# A 78-residue minibinder for a YhcH/YjgK/YiaL family protein

The target is a YhcH/YjgK/YiaL family protein from Pseudomonadota.

Target sequence: MFSAYLKDTQAWDRVLDNPIWRTSLQWLAQCTADTELGDYPLGAPGWFANVHTYATQPEPQCIWESHAATVDVQYVIAGAEGIRWAPVLLLGAPLRHIEGRDRIEWRAPAQATTLLTMRAGMFAVFLAGEGHCPMIALDGATAIRKAVVKIPKSLLSGSVA

Starting binder sequence, the first parent: GKNKIDYRKFWKEFEKVIAEVAEKLGDDVGIMIKISNEKEDGKPRIRVRVEKADDDVDDEDLEELEDKLEKILEKYRR

The two are predicted to dock like this:
Amino acid sequence: MFSAYLKDTQAWDRVLDNPIWRTSLQWLAQCTADTELGDYPLGAPGWFANVHTYATQPEPQCIWESHAATVDVQYVIAGAEGIRWAPVLLLGAPLRHIEGRDRIEWRAPAQATTLLTMRAGMFAVFLAGEGHCPMIALDGATAIRKAVVKIPKSLLSGSVA
Amino acid sequence: GKNKIDYRKFWKEFEKVIAEVAEKLGDDVGIMIKISNEKEDGKPRIRVRVEKADDDVDDEDLEELEDKLEKILEKYRR
């Protein structure tokens, strides 16, 4: 897991330092509250951005998930949310594998987990296999505009995946 | 495309609906509300998804909420 403000280039450019990262983050930097909802291909199968919106909700109703072969770059365009993170070793037995998607859903970890307080202009990278639980209301339910870049871990050979 | 949404106006009304739900049903009631562009028969379509995380929520309330949000989307469709 890695998180920074997208405009704080010095915080991330030496860690996320290949063309896949650069293209993905540069695409996110163009997002506004007016960006059309939907999928945007970024140059290879399985490498795309999705723009959507949702209401944040109480943490007990939020779903823990992981992706076995996909890296997530989650970016807050507008609004705020909590995102929980857990390393692979804290994930117990899965609840379900979502058919036709690279998505496993989990019970909340029994141990304490990291809470990321995500605000507009922040991004977080969740590596393949890492647990994350987005959509968490910080100060009551609010709308959030979200972009997520999906990166097949195979595109990151010899890099962070 | 032709089916653009005035997202700024939709967003403001969406915020009001979220506040109304919290006031009526309480802060601890699990209702998932997500709005995304999904394909149907190969064509893009804006979809409203309203699902309960808690059996305490009446299905009729979810249907009314979904209908309300769809009407707001249609109001701001170009």

Every structure and every binding outcome described here was computed, and none was measured in a laboratory.

1. The first edit was I18L, in the binder's first helix. The parent's Ile18 lay against the target's Ala55, Ala141, Thr142 and Ala143, a mostly nonpolar patch. By the model, the variant was about as likely to bind as the parent, which was kept. Leu18 still met Ala55, Thr142 and Ala143 but no longer reached Ala141. The two side chains are equally greasy and similar in size, which probably explains why the exchange mattered so little.

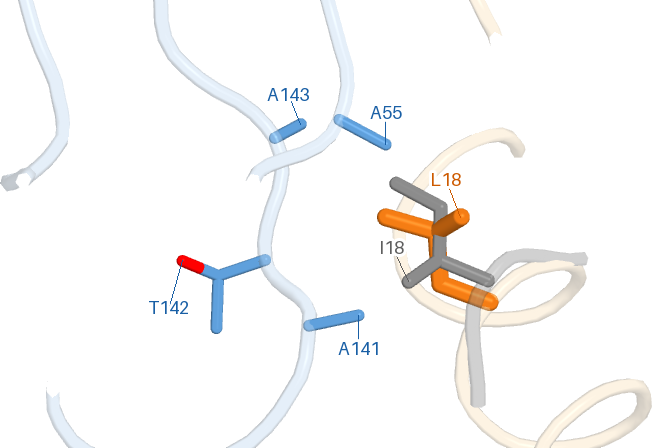
Close-up of I18L, with the old side chain in gray, the new one in orange, and the target's Ala55, Ala141, Thr142 and Ala143 in blue. These views use one predicted model apiece and draw its polar contacts as dashes; a bond that most other predictions lack is treated as absent in the text.

2. Next came F14Y, one helical turn before Ile18. Phe14 had rested on the target's Tyr54, Ala55 and Ala143. The edit left the design less likely to bind, by the model, and it was dropped. Tyr14 touched Thr53 and Ala143 instead, while binder Tyr7 lost its hydrogen bond to Glu36 and binder Glu15 lost its contacts with Ala143. A likely reason is that tyrosine's added hydroxyl is polar and sat poorly where a plain aromatic ring had met alanines.

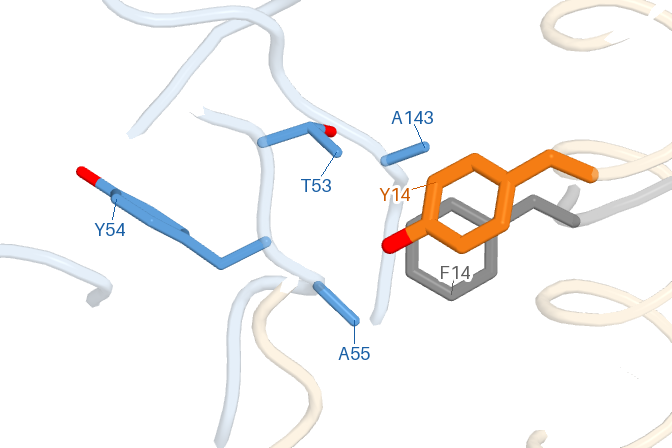
Close-up of F14Y with the target's Thr53, Tyr54, Ala55 and Ala143.

3. The third step was R8Y, also in the first helix. Arg8 had formed a salt bridge with the target's Asp34. The model rated the variant far less likely to bind, and the parent stayed. It could not place the altered binder reliably, so there are no new contacts to interpret. Tyrosine replaces a flexible positive chain with a bulky neutral ring; either the lost charge or the new shape could be to blame, and this edit alone cannot separate them.

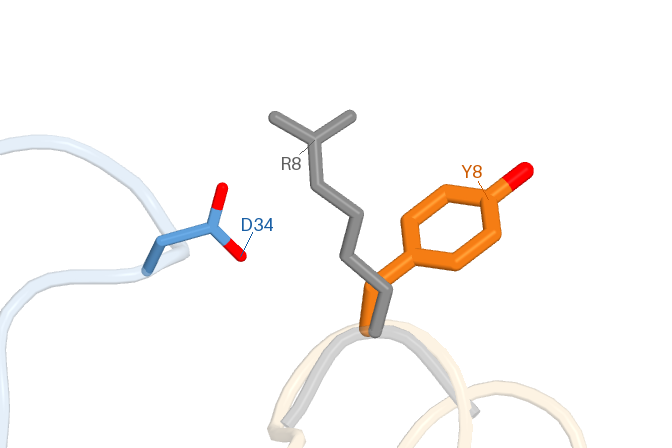
R8Y laid onto the parent's pose, with the target's Asp34.

4. The same position was then changed by R8Q, again removing the arginine that paired with Asp34. This time the model saw a design about as likely to bind as the parent, which was retained. Gln8 made only slight contact with Asp34, though binder Tyr7 now touched that residue. Glutamine is neutral but flexible and polar, so the salt bridge itself seems to have contributed little. That makes the tyrosine's bulky ring the likelier source of trouble in the previous step.

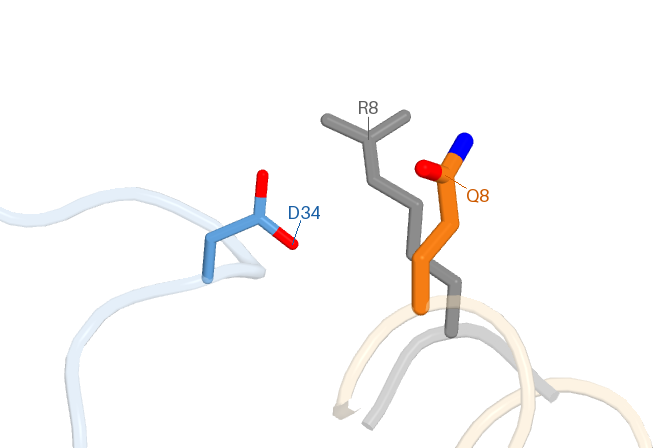
Close-up of R8Q with the target's Asp34.

5. G30H altered a loop just before the binder's first strand. Gly30 had come only marginally near the target's Gln61. With histidine there, the design was far less likely to bind, by the model, and the edit was rejected. No trustworthy placement emerged, so the contacts cannot explain the result. One plausible inference is that a loop position occupied by glycine, which has no side chain, had no room for a ring.

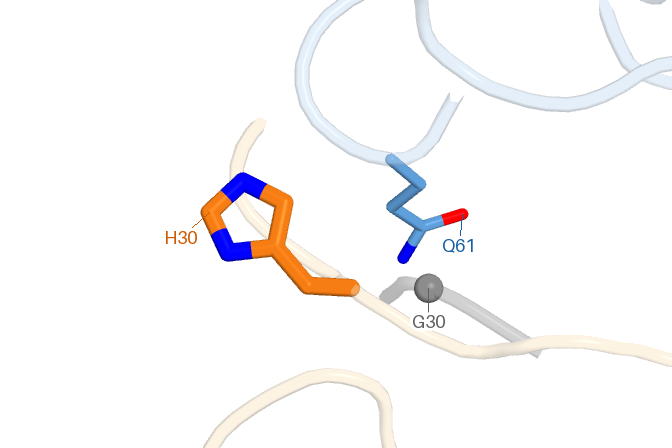
Close-up of G30H with the target's Gln61.

6. Two edits were made together: Y7L in the first helix and A53E in a loop. Tyr7 had hydrogen-bonded to the target's Glu36 and lain against Glu36 and Leu37; Ala53 had touched Gln61. The pair was about as likely to bind as the parent, by the model, and was not carried forward. Leu7 contacted Leu37 and Arg145, and Glu53 contacted Gln61 and Ile63. New nonpolar contact may have made up for the lost hydrogen bond, but the pair does not show what each edit did alone.

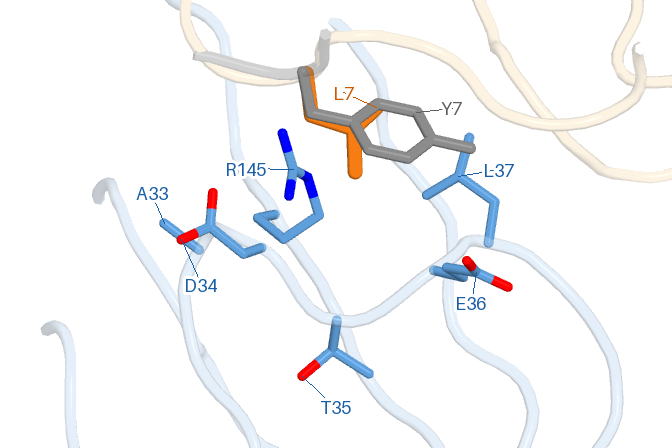
Close-up of Y7L with the target's Ala33, Asp34, Thr35, Glu36, Leu37 and Arg145.

7. E15S shortened a side chain in the middle of the first helix. Glu15 had packed against the target's Ala143 and hydrogen-bonded to its backbone. The model judged the variant far less likely to bind, so the parent stood. It offered no dependable placement of the serine design. Serine can also hydrogen-bond, but it is much shorter and uncharged, and it probably could not replace what glutamate had supplied.

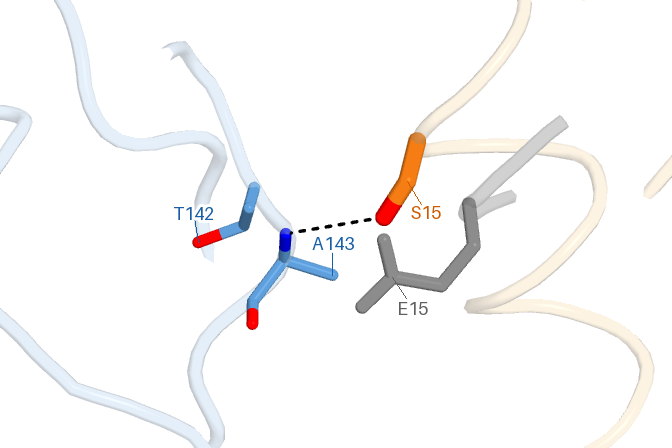
Close-up of E15S with the target's Thr142 and Ala143.

8. M32A trimmed a residue in the first strand. Met32 had only brushed the target's Gln57 and Met135. Even so, the variant was less likely to bind, by the model, and was set aside. Ala32 retained a faint contact with Gln57 alone, and Tyr7, some distance away, lost its hydrogen bond to Glu36. The smaller side chain offers less nonpolar surface, which may account for part of the decline.

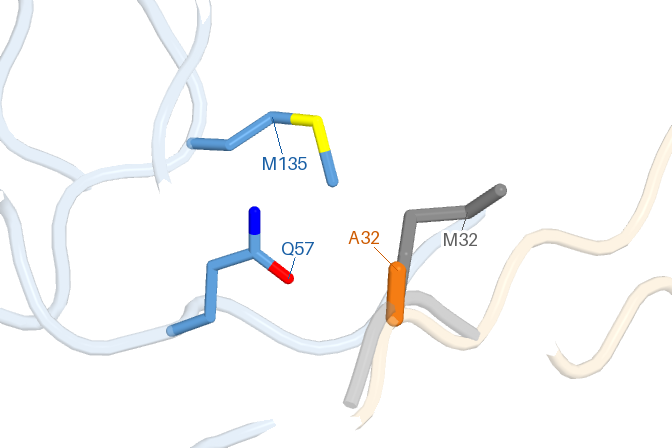
Close-up of M32A with the target's Gln57 and Met135.

9. K34W placed a large aromatic residue in the first strand. Lys34 had lain along the target's His52 and Tyr54. The outcome was a design less likely to bind, by the model, and the lysine was kept. Trp34 scarcely met Thr53 and gave up both former neighbors. Phe14 lost contact with Ala55, and Glu15 lost its contacts with Ala143, although Tyr7 gained one with Asp34. Tryptophan's bulk probably did not fit where the slender lysine had.

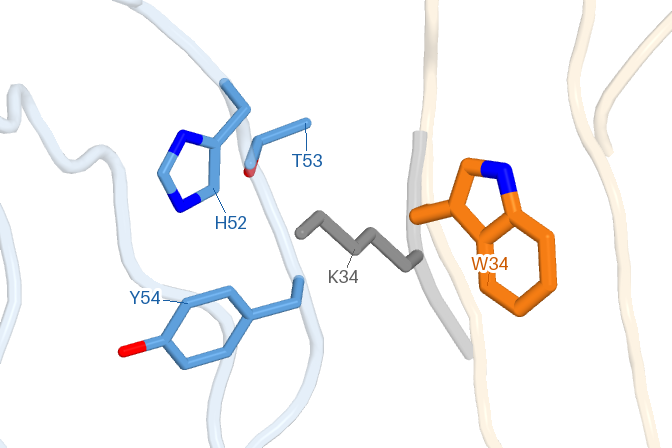
Close-up of K34W with the target's His52, Thr53 and Tyr54.

10. N37Q lengthened a side chain in the same strand by one carbon. Asn37 had hydrogen-bonded to the backbone of the target's Leu37 and packed on Leu37 and Gly38. By the model, the edit made the design more likely to bind, and it became the new parent. Gln37 itself touched only Gly38. Binder Tyr7, however, now hydrogen-bonded to the backbone of target Leu37, and binder Ile35 packed against that residue. The longer amide may have let its neighbors share this stretch better.

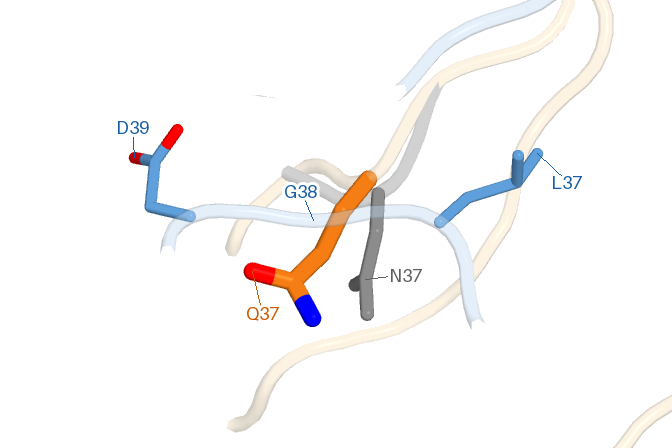
Close-up of N37Q with the target's Leu37, Gly38 and Asp39.

11. K34R and A53L were tried together on the new parent. Lys34 still lay against His52 and Tyr54, and Ala53 against Gln61. The double variant was less likely to bind, by the model, and neither edit was kept. Arg34 preserved both contacts and added a hydrogen bond to His52, while Leu53 still met Gln61. Elsewhere, Tyr7 and Glu15 lost hydrogen bonds to Glu36 and Thr142, Phe14 lost Ala55, and binder Asp6 came near the like-charged Asp34. The local contacts do not explain the decline, nor can it be assigned to one edit.

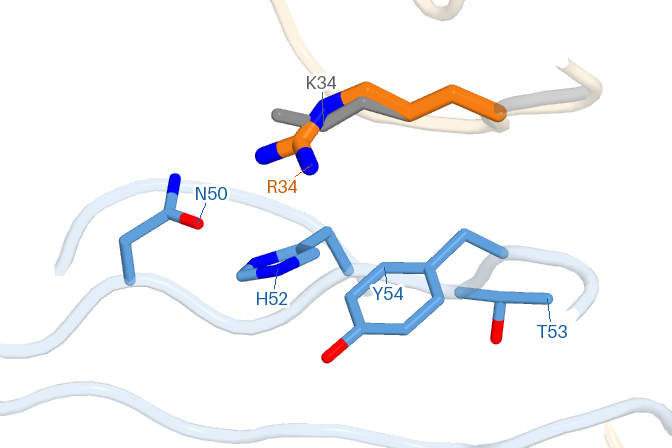
Close-up of K34R with the target's Asn50, His52, Thr53 and Tyr54.

12. Another pair followed: I18S in the helix and I35L in the first strand. Ile18 had covered Ala55, Ala141, Thr142 and Ala143; Ile35 had packed on Leu37 and Thr53 and paired backbone to backbone with Thr53. The model found this version less likely to bind, and the parent remained. Ser18 held no steady contact, whereas Leu35 kept Thr53 but lost Leu37. The whole pose shifted, and Tyr7 lost its contacts with Glu36. Small, polar serine is a poor substitute for isoleucine on a nonpolar patch, though the leucine may have contributed too.

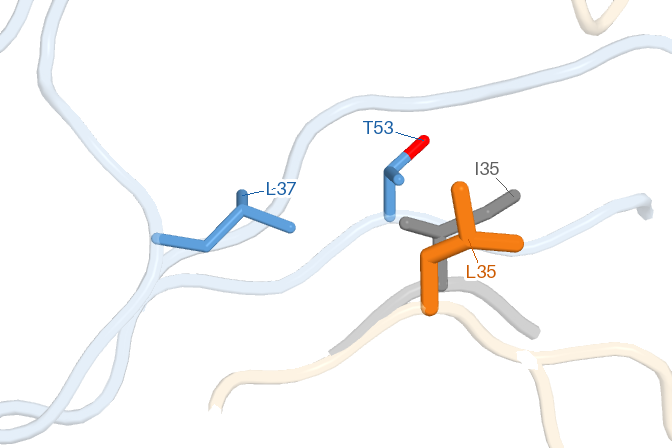
Close-up of I35L with the target's Leu37 and Thr53.

13. Y7H changed the helix residue that touched Asp34, Glu36 and Leu37 and hydrogen-bonded to Glu36 and the backbone of Leu37. By the model, the result was about as likely to bind, so the tyrosine stayed. His7 kept all three neighbors, added Arg145, and hydrogen-bonded to Glu36 and Arg145. Both rings can combine packing with hydrogen bonding, which probably made the exchange nearly neutral.

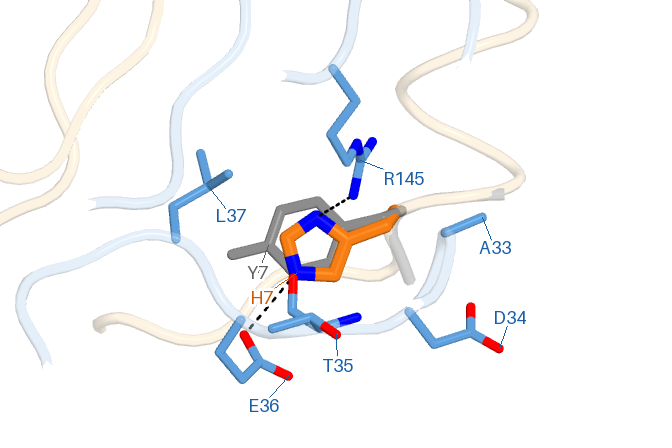
Close-up of Y7H with the target's Ala33, Asp34, Thr35, Glu36, Leu37 and Arg145.

14. N3L lay in the loop leading to the first helix, where Asn3 only grazed Glu36. The edited design was more likely to bind, by the model, and became the parent. Leu3 touched the target no more than asparagine had. Instead, neighboring Lys2 packed on Glu36, Leu37 and Gly38, even as Glu15 lost its hydrogen bond to Thr142, Ile35 lost Leu37 and Gln37 lost Gly38. Any benefit was probably indirect, perhaps through a lysine better placed beside acidic Glu36.

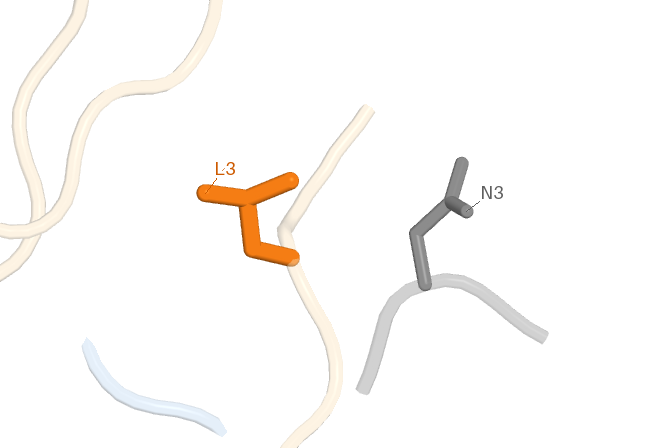
N3L, with the old binder laid onto the new pose; no target residue is close enough to be drawn.

15. K34F and S36G were introduced together in the first strand. Lys34 had lain on His52 and Tyr54, and Ser36 had only skimmed Leu37 and His52. The pair was far less likely to bind, by the model, and was discarded. Phe34 and Gly36 kept those same neighbors, and Gln37 and Ile46 even gained contacts, but Lys2 lost its hold on Leu37, Gly38 and the backbone of Asp39. That loss may have played a part; the contacts do not account for so large a drop or separate the two edits.

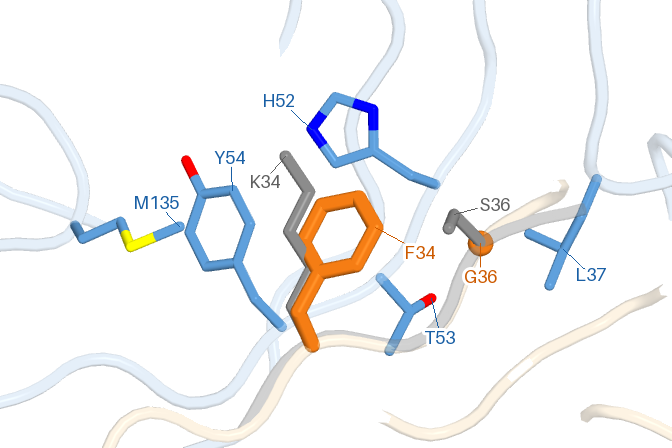
Close-up of K34F and S36G with the target's Leu37, His52, Thr53, Tyr54 and Met135.

16. Y7H returned, now accompanied by W11N one turn further along the helix. Tyr7 had contacted Asp34, Glu36, Leu37 and Arg145, with hydrogen bonds to Glu36 and the backbone of Leu37; Trp11 had covered Ala78, Ala143, Ile144 and Arg145. The model considered the pair more likely to bind, and both edits entered the parent. His7 hydrogen-bonded to Glu36 and Arg145, Asn11 hardly met Ala143, and Glu15 gained a hydrogen bond to Thr142. Y7H had been nearly neutral in an earlier parent, so W11N may have mattered, perhaps by relieving crowding, but it was never tested alone.

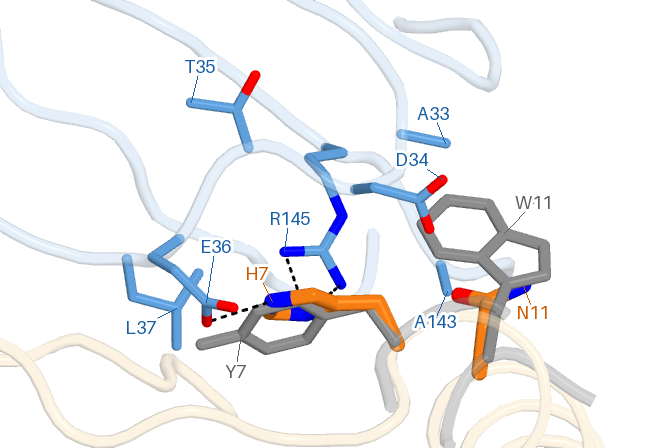
Close-up of Y7H and W11N with the target's Ala33, Asp34, Thr35, Glu36, Leu37, Ala143 and Arg145.

17. K2L replaced the loop lysine that packed on Glu36, Leu37, Gly38 and Tyr40 and hydrogen-bonded to the backbone of Asp39. The variant was about as likely to bind, by the model, and the lysine was retained. Leu2 kept Glu36 and Tyr40 but lost the rest. Its nonpolar surface may have partly offset the missing charge and hydrogen bond.

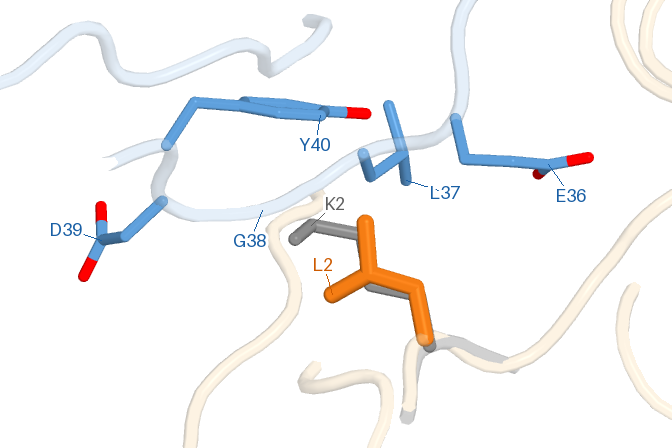
Close-up of K2L with the target's Glu36, Leu37, Gly38, Asp39 and Tyr40.

The best design was therefore the parent from step 16, carrying N3L, Y7H, W11N and N37Q. The model rated it far more likely to bind than the starting design.

Final binder sequence: GKLKIDHRKFNKEFEKVIAEVAEKLGDDVGIMIKISQEKEDGKPRIRVRVEKADDDVDDEDLEELEDKLEKILEKYRR

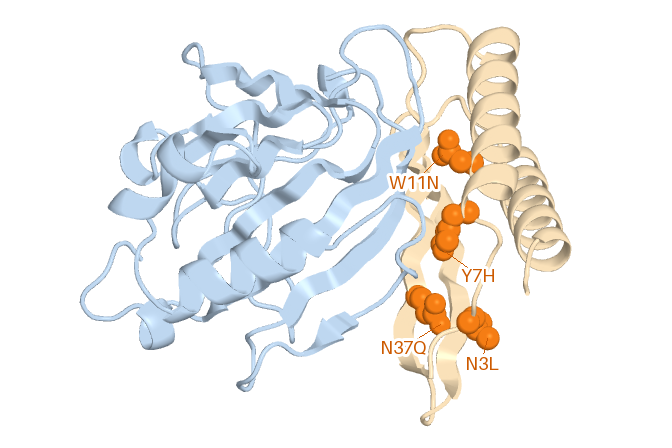
The whole final complex, with the target in pale blue, the binder in pale orange, and the side chains that differ from the start as orange spheres.

What this target wants from a binder, as far as the predictions go, is a helix with a nonpolar face and a strand alongside it. At position 14 they favor phenylalanine over tyrosine against Tyr54, Ala55 and Ala143. At 18 they accept isoleucine or leucine, while serine appeared only in a losing pair. Glutamate at 15, reaching Ala143 and Thr142, looks important, and serine should be avoided there.

Position 7, facing Glu36, Leu37 and Arg145, is tolerant: tyrosine and histidine scored alike, and leucine held up alongside a second edit. Position 8 does not need its positive charge, but tyrosine is disfavored. Asparagine at 11 looks promising only in company with His7.

In the strand, the predictions favor methionine over alanine at 32 and glutamine over asparagine at 37. Lysine at 34 outlasted tryptophan, arginine and phenylalanine, though the last two were tested only in pairs. In the loops, glycine at 30 should be kept clear of histidine, leucine at 3 is favored despite little direct contact, and position 2 accepts lysine or leucine. Contacts alone are an imperfect guide: several losing variants kept theirs.